Researcher: The target is the ATP-binding protein of an ABC transporter from Eubacteriales, possibly just one domain: MGDYALTTSKLCKYYGQNQILENVTMSVPSKSIYGLVGENGAGKTTLFRILAGLSKPSSGTFSIMQSVSLQELSEARRRIGFMIEMPALYPDMTVLQNIFVQQIQYNGHKDASKAISVLQIVGLDTQQNKKARHLSLGMKQRLALAIALLNDPEILILDEPINGLDPMGIVEIRELLLSLNQTNGITIVISSHILSELEHIATHYGFLHNGKLLREVSSSSIPQSSDGLEGFYKDMLEGGK

The starting design is a 71-residue minibinder: MSLEERLEKLAEEFMQAENEEQAKKISRKLYDLFREFLYERDDEEDDDEEKKKDKRAYRKVIAKMYKKLNQ

Modelled complex:
């Protein structure tokens, strides 16, 4: 199946003289869980910002659901849930009020039923009256995920979505992402530096190092050996010398 | 016309919207305008005072729109 939800072709990004992305060519299969593996500083967030329309590539092209023009990409992005960097929450507003603000931003009106539904999905409905300034990092991560789910996305792009969660929270979010992918057919692109968590859910991997996408592989290509994904990644970096 | 002035003009139009369809259209214009400004200024530092000022202006406008809908 050659159907891709996202592609990039020779994508480059500079900030001044500092090159962050170098000729990144990436293909995310439709309905996959694509794990973007890389250390902090490898370019993961920059890549996601370009896909989200928050950053302009210096060169190269990309498509989202086969849309390539700026106008087409704007419409395609309405069907994408993004969780990139911590959202700028209103600290004096409650969890529920912060969702309403997002709905007004996207749709010009509130929808309480949908707001409560996304909060239930991420396990924050019992906290809906808590002010955002009192949220733990893990609760803020759950709220960011709820925001990403608001407009019934076809694609989720999630930058470190399990960062800040306790062990039970990690399991809950992992199971939620699997359900969204397997039951709802949502394509998920997820970055994580916690490789064991990617191994539980990813169907495909991209290995990003110093701004270069070294390889893309199916999860079936990862040895079942004792080192697993971490060993495969380490071998790739050492072999690339 | 500054981003703040353009955002406030759109917020005024939102306050005058006659129905949800019109309100939605204005909200999308306001969001697209802000995203456009961020996109064009990506090479500026996040702690740049002008960039921070524009982000605050946007957040202030959205909060006003929220407050209007709760009256």
């Amino acid at each position: 199946m050659g159907d891709y939800a996202l592609t990039t072709s020779k994508l480059c990004k500079y900030y001044g003289q500092n090159q962050i992305l170098e000729n990144v060519t990436m293909s995310v299969p439709s309905k996959s869980i694509y794990g973007l593996v890389g250390e902090n500083g490898a370019g993961k967030t920059t890549l996601f910002r370009i896909l989200a329309g928050l950053s302009k590539p210096s060169s190269g092209t990309f498509s989202i659901m086969q849309s390539v023009s700026l106008q087409e990409l704007s419409e395609a992005r309405r069907r994408i849930g993004f969780m990139i960097e911590m959202p700028a929450l209103y600290p004096d507003m409650t969890v529920l009020q912060n969702i309403f603000v997002q709905q007004i931003q996207y749709n010009g009106h509130k929808d309480a039923s949908k707001a409560i539904s996304v909060l239930q999905i991420v396990g924050l409905d019992t906290q809906q009256n808590k002010k955002a300034r009192h949220l733990s990092l893990g609760m803020k991560q759950r709220l960011a995920l709820a925001i990403a789910l608001l407009n019934d996305p076809e694609i989720l792009i999630l930058d470190e979505p399990i960062n800040g969660l306790d062990p039970m929270g990690i399991v809950e979010i992992r199971e939620l992402l699997l359900s969204l992918n397997q039951t709802n057919g949502i394509t998920i692109v997820i970055s994580s530096h916690i490789l064991s968590e990617l191994e539980h859910i990813a169907t495909h991997y991209g290995f990003l190092h110093n701004g270069k996408l070294l390889r893309e592989v199916s999860s079936s290509s990862i040895p079942q050996s004792s080192d697993g994904l971490e060993g495969f990644y380490k071998d790739m970096l050492e072999g690339g010398k | 016309m500054s981003l703040e002035e353009r955002l406030e003009k759109l917020a005024e139009e939102f306050m005058q919207a006659e129905n949800e369809e019109q309100a939605k259209k204005i909200s999308r214009k306001l969001y697209d305008l802000f995203r456009e400004f961020l996109y064009e200024r990506d090479d500026e530092e996040d702690d740049d005072e002008e960039k921070k000022k524009d982000k605050r202006a946007y957040r202030k406008v959205i909060a006003k729109m929220y407050k209007k809908l709760n009256q």

Where does it sit?

Modeller: Binder helix 2 runs from target I104 and N107, past R78 and the G53 to K56 loop, to the basic pair K13 and R49. Helix 3 covers the target's A88 to M93 loop and its helix bearing F100, V101 and Q105. Every structure and binding outcome here is computed rather than measured.

Researcher: The best design so far is our reference. Does E20R, L38K, D42N and R59A together retain, exceed or fall short of its binding?

Modeller: Predicted binding falls far short, and no reliable pose emerges. Binder D42 had salt bridges to target K13 and R49, while binder R59 hydrogen-bonded to the backbone of target A88 and L89. Asparagine lacks the charge and alanine the reach, which may explain the loss, though no edit is isolated.

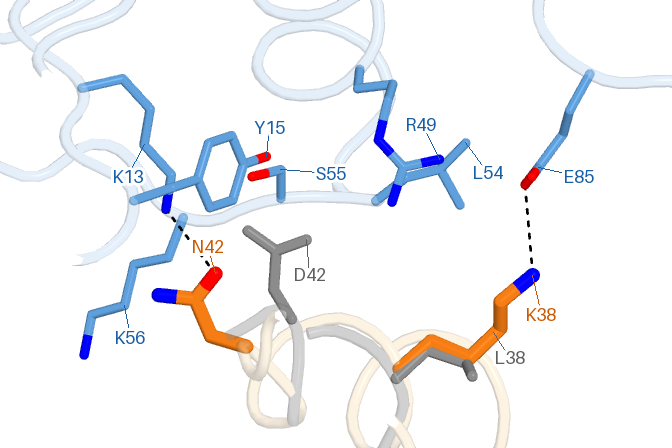
D42N and L38K, with old side chains gray and new ones orange, near target K13, Y15, R49 and L54 in blue. These views use one predicted model apiece and draw its polar contacts as dashes; the text goes by what most predictions agree on, which may be fewer bonds.

Researcher: Would I62V be a step backward?

Modeller: More like standing still, in the prediction, so the reference stays. Valine is one carbon smaller but still rests against target Q105 from helix 3.

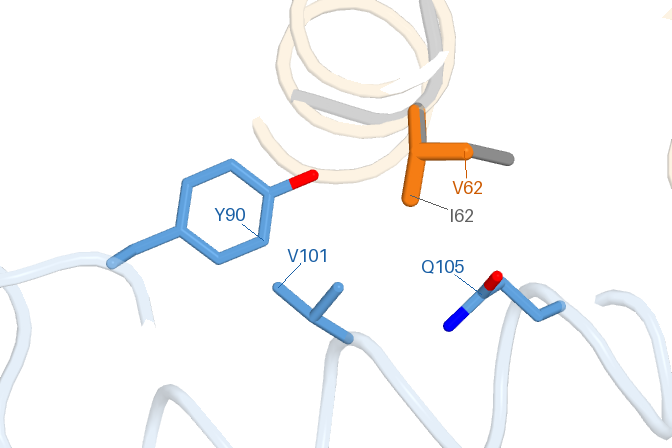
I62V beside target Y90, V101 and Q105.

Researcher: Is binding impaired by R28H, R35A, K53E and R59M?

Modeller: Yes, predicted binding is badly impaired. Binder positions 35 and 59 lose their hydrogen bonds to the target backbone at A52, A88 and L89, which alanine and methionine side chains cannot make. The pose shifts, and binder D32 loses its salt bridge to target R78. No single edit can be blamed.

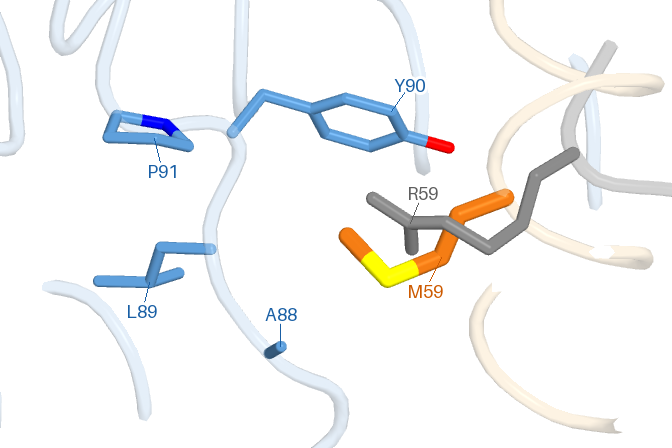
R59M beside target A88, L89, Y90 and P91.

Researcher: Your verdict on R35A, L38V, Y58F and R59M: tighter, looser or the same?

Modeller: Much looser, as modelled. The same arginine hydrogen bonds disappear, and the binder again moves. Its F58 still meets target Q105 but lacks the hydroxyl that bonded to it. Binder M59 keeps its packing against target A88 and Y90, suggesting that packing alone may not suffice there.

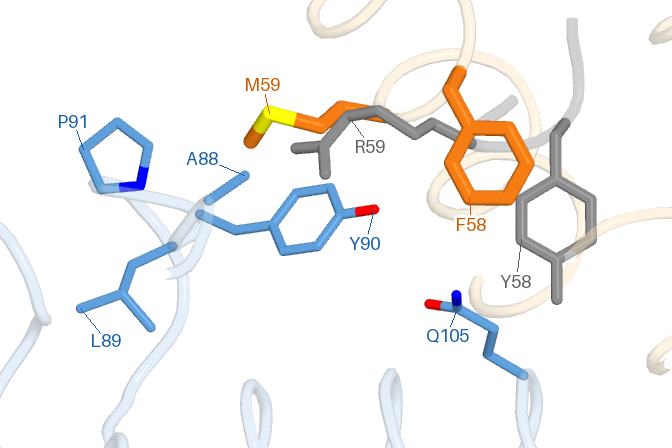
R59M and Y58F near target A88, L89, Y90 and Q105.

Researcher: A23R: good idea or bad idea?

Modeller: Good idea; predicted affinity rises, and this becomes the reference. The contacts don't explain why: like alanine, this helix 2 arginine only grazes target G108.

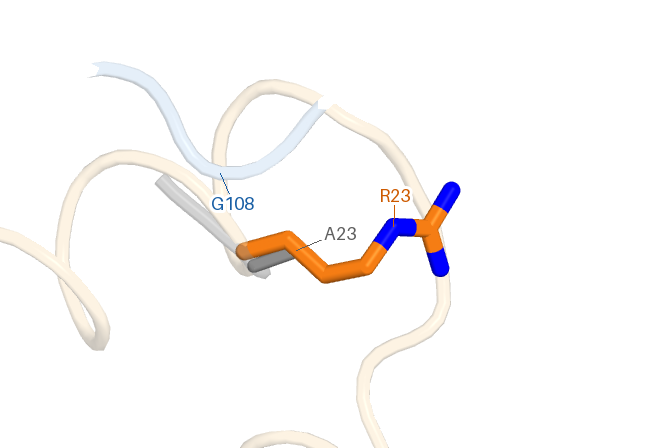
A23R beside target G108.

Researcher: Does a variant with S27D, Y39Q, A63G and N70L match, exceed or fall short of the reference?

Modeller: It falls far short in predicted binding, and the pose changes. Binder S27 had hydrogen-bonded to the backbone of target I104, a bond aspartate doesn't keep. Binder Y39 lay across target G53, S55 and K56, whereas glutamine finds no lasting contact. Binder L70 trades a hydrogen bond to target K110 for packing on Q97 and F100. Any of these could contribute.

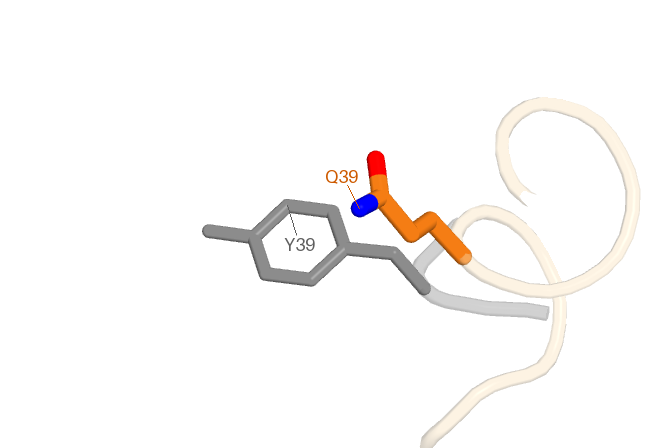
Y39Q, with the old binder laid onto the new pose and no target residue close enough to draw.

Researcher: Would E20Q, R28H, D32E and Y66S set the binder back?

Modeller: Yes, predicted binding worsens. Binder Y66 covered target M93, Q97, F100, V101 and I104; of these, little serine reaches only the last two. Binder E32 bonds to target S74 but gives up the salt bridge to R78. Uncovering that largely hydrophobic patch is a plausible cost.

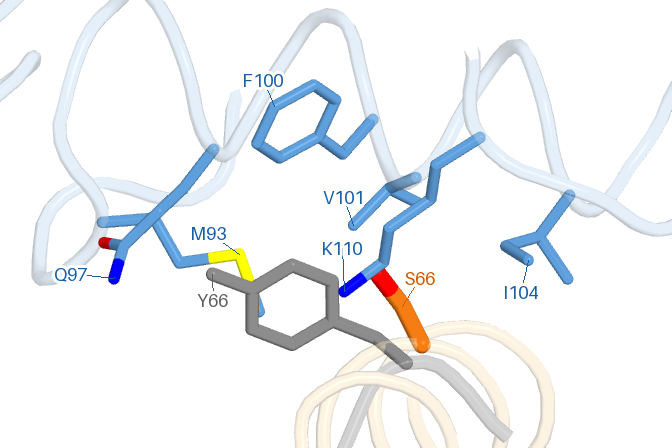
Y66S among target M93, Q97, F100, V101, I104 and K110.

Researcher: Does K51E impair binding?

Modeller: Yes, it is predicted to. The helix 3 lysine had no stable partner, and glutamate merely brushes target R49. Binder D43 even gains a salt bridge to target K13, so the contacts leave this loss unexplained.

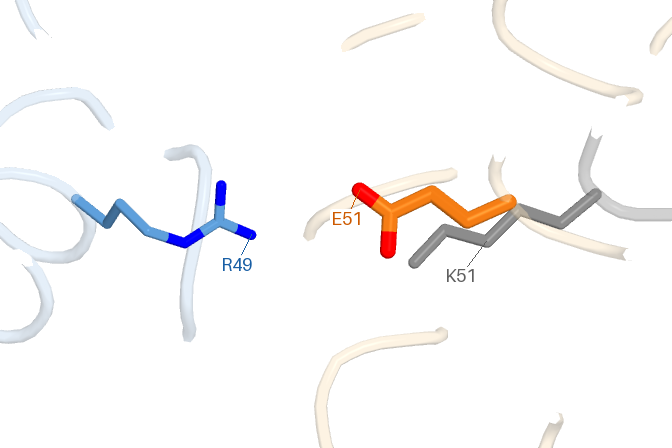
K51E beside target R49.

Researcher: Tighter, looser or the same with K24R, S27I, A63R and Y66R?

Modeller: Far looser by prediction, with no trustworthy pose to inspect. Isoleucine cannot replace the binder S27 hydroxyl's bond to target I104, and Y66R puts a charge where a ring covered hydrophobic target residues. Both are plausible causes.

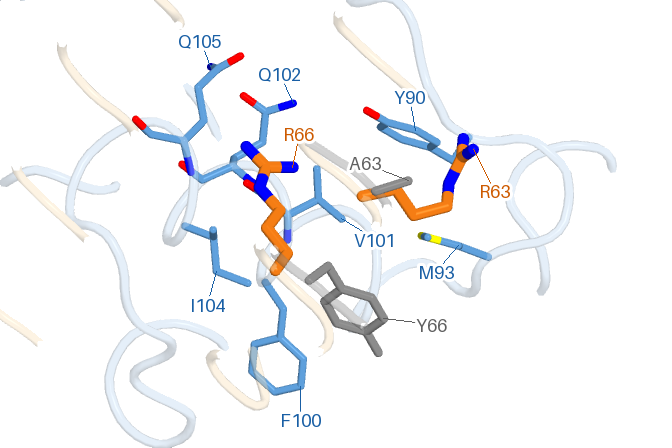
Y66R and A63R, laid onto the earlier design's pose, near target Y90, M93, F100, V101 and I104.

Researcher: Are R35I, L38Q, A63W and N70D a good idea or a bad one?

Modeller: A bad one; computed binding drops. Binder W63 gains packing on target Y90 and M93, and binder D70 forms a salt bridge with target K110. However, binder I35 loses the bond to target A52, Q38 leaves target L54, and D42 loses target Y15. The losses apparently outweigh the gains.

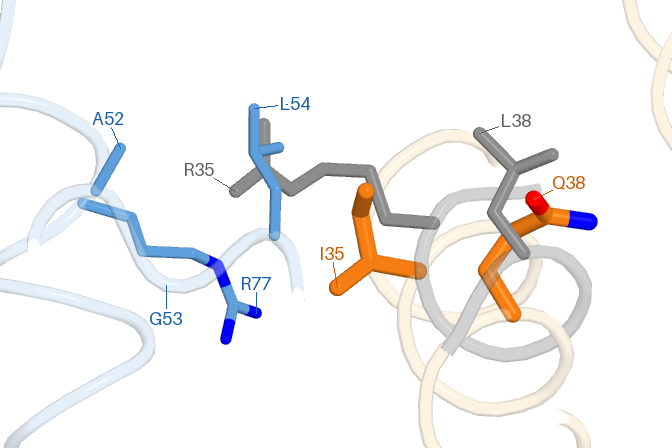
R35I and L38Q near target A52, G53, L54 and R77.

Researcher: With E20N, Y39R, K51E and I62L, does binding match, exceed or fall short of the reference?

Modeller: It exceeds it in the prediction, and all four edits join A23R in the reference. Binder R39 keeps tyrosine's loop contacts, adds target L54 and hydrogen-bonds to the backbone of G53, as suits a long side chain tipped with donors. Binder L62 reaches target V101 as well as Q105, while N20 stays against target H109. Credit can't be divided, and K51E, unfavorable alone earlier, comes along without a steady contact.

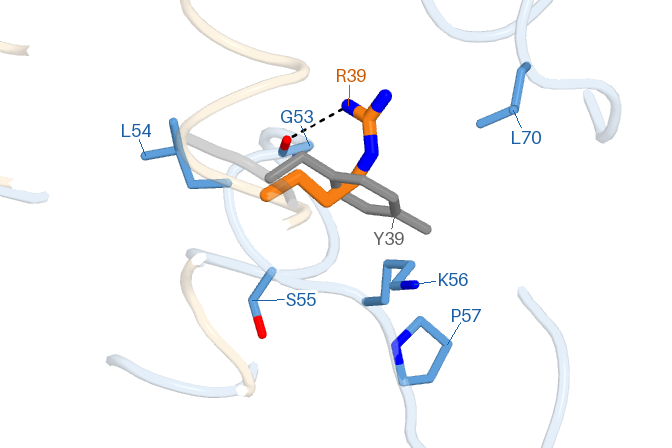
Y39R beside target G53, L54, S55 and K56.

Researcher: Would R39T, E45N, R59I and L62F be a step backward?

Modeller: Yes, modelled binding worsens sharply. Binder T39 and I59 still pack against their loops but lose the arginines' bonds to the backbone of target G53 and L89. The bulkier binder F62 swaps target V101 for I104. The missing hydrogen bonds may be part of the cost.

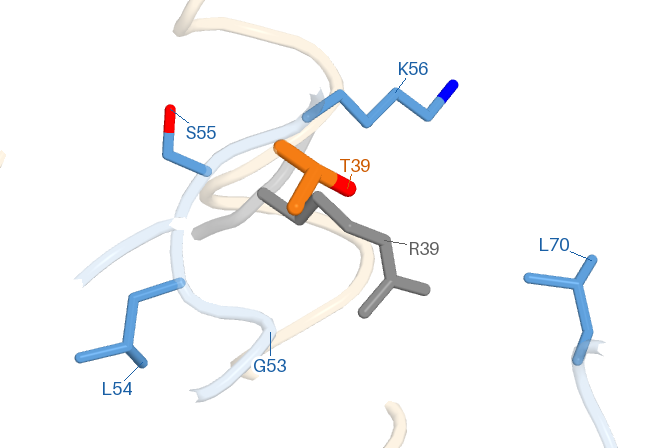
R39T beside target G53, L54, S55 and K56.

Researcher: Is binding impaired by R35A alone?

Modeller: No, predicted binding is preserved, though the edit isn't kept. Alanine loses the bond to target A52 but also removes a positive charge near target R77, and the two may offset. That points suspicion toward R59M in the earlier steps combining them, although the reference has since changed.

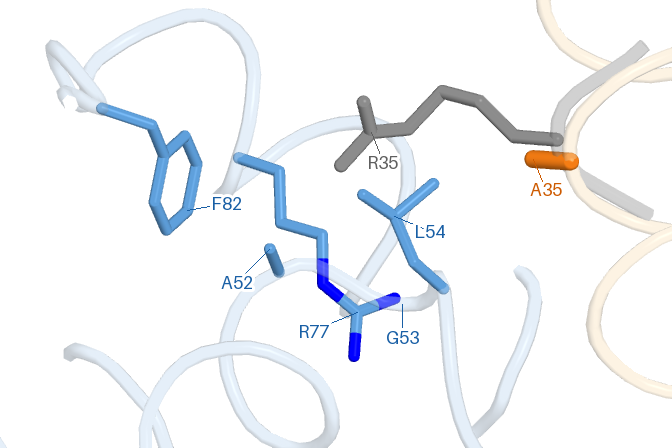
R35A near target A52, G53, L54 and R77.

Researcher: What's the verdict on F14L, D32Q, E40Q and E45G?

Modeller: Looser, as predicted. On helix 1, binder F14 lay against target I104 and G108, whereas leucine only skims G108. The neutral glutamines at binder 32 and 40 lose salt bridges to target R78 and K56, respectively. Both packing and charge pairing may matter.

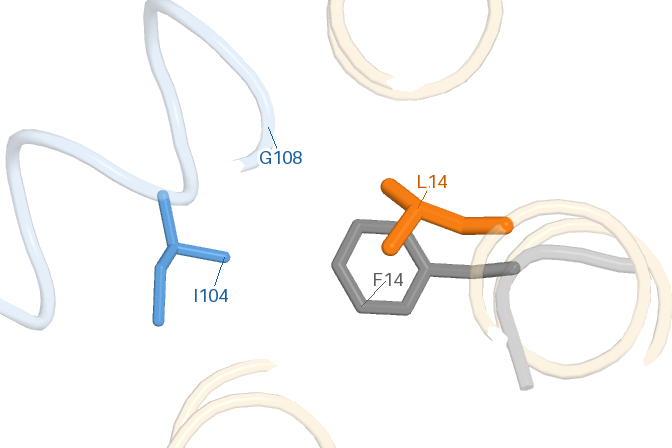
F14L beside target I104 and G108.

Researcher: R28H by itself: good idea or bad?

Modeller: Neither, really. Predicted binding holds steady, and the reference keeps arginine. Histidine retains the bond to the backbone of target Y106 and replaces a like-charge encounter with target R78 by a hydrogen bond. That looks favorable but brings no clear gain.

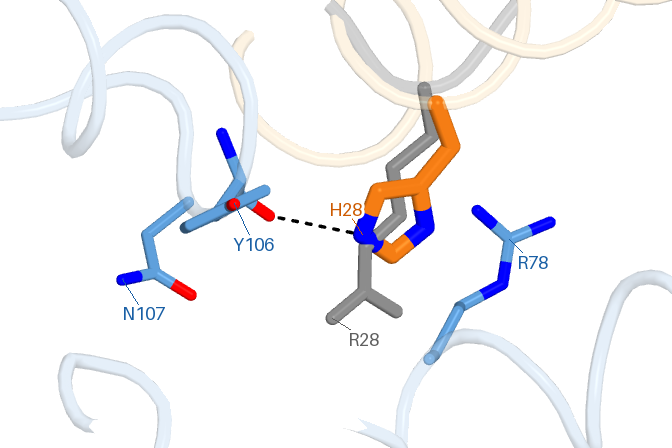
R28H near target R78, Y106 and N107.

Researcher: Does a variant with L38I, D42N, Y58W and Y66F retain, exceed or fall short of the reference's binding?

Modeller: It is predicted to fall far short, in a shifted pose. Binder N42 loses aspartate's whole network with target K13, Y15, R49 and S55. Binder W58 leaves target Q105 for Y90, and binder F66 no longer reaches target M93 or V101. The lost charge is a strong suspect, but isn't isolated.

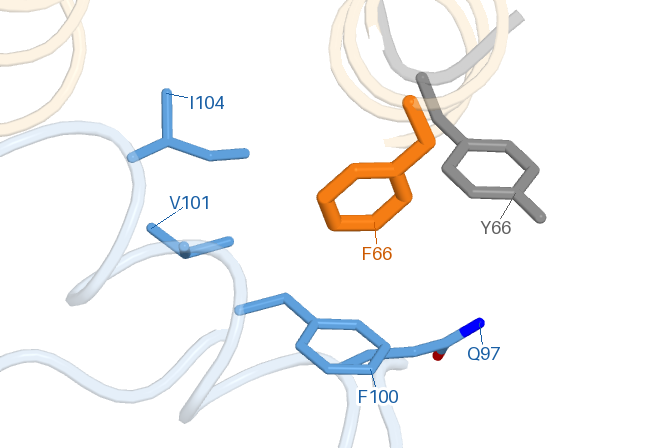
Y66F, with the old binder laid onto the new pose, near target Q97, F100, V101 and I104.

Researcher: Would Y31M set us back?

Modeller: No, modelled binding stands still, and so does the reference. Methionine lies against target Q105 and Y106 as tyrosine did, suggesting that this helix 2 position doesn't need a ring.

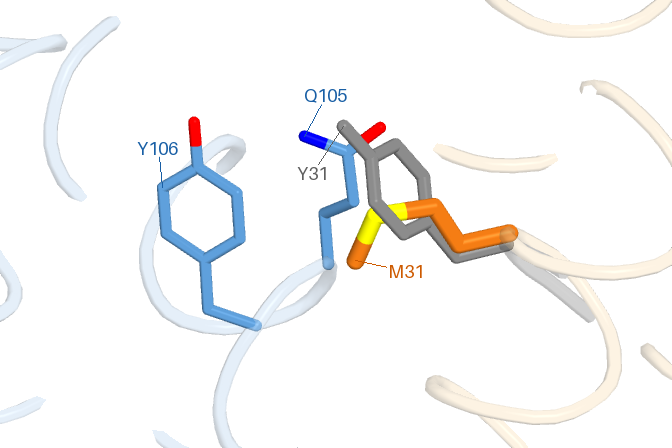
Y31M beside target Q105 and Y106.

Researcher: Does E40Y impair binding?

Modeller: No, it's expected to be preserved; the edit isn't carried forward. Tyrosine gives up the salt bridge to target K56 and finds no steady partner, so that bridge seems dispensable.

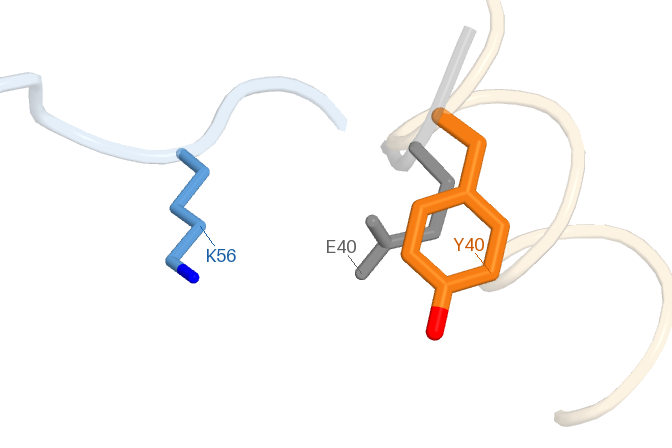
E40Y beside target K56.

Researcher: Which design comes out best overall?

Modeller: The one with E20N, A23R, Y39R, K51E and I62L, predicted to bind far better than the start, with a confidently modelled interface: MSLEERLEKLAEEFMQAENNEQRKKISRKLYDLFREFLRERDDEEDDDEEEKKDKRAYRKVLAKMYKKLNQ

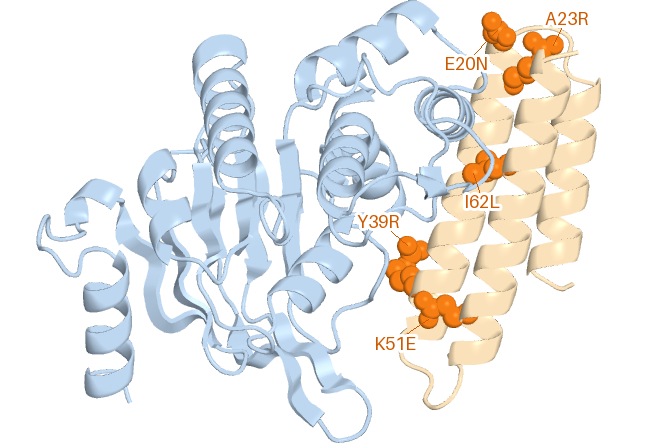
The final complex, with the target pale blue, the binder pale orange and side chains that differ from the start as orange spheres.

Researcher: What does this target want from a binder?

Modeller: The predictions favor aspartates at binder 42, facing target K13 and R49, and at 32, facing target R78. They favor arginines at binder 39 and 59 that bond to the target's loop backbones, and a small hydroxyl at 27 for the backbone of target I104. Binder F14, L62 and Y66 supply hydrophobic cover around target V101 and I104, while binder Y58 bonds to target Q105. Most of this is inferred from combined edits; only arginine at binder 23 helps on its own, for unclear reasons.

Binder positions 28, 31, 35, 40 and 62 each tolerate the single substitution tried. The predictions argue against combinations that neutralize binder D42, remove the hydrogen-bond donors of R59 or S27, or put a small or charged residue in place of Y66.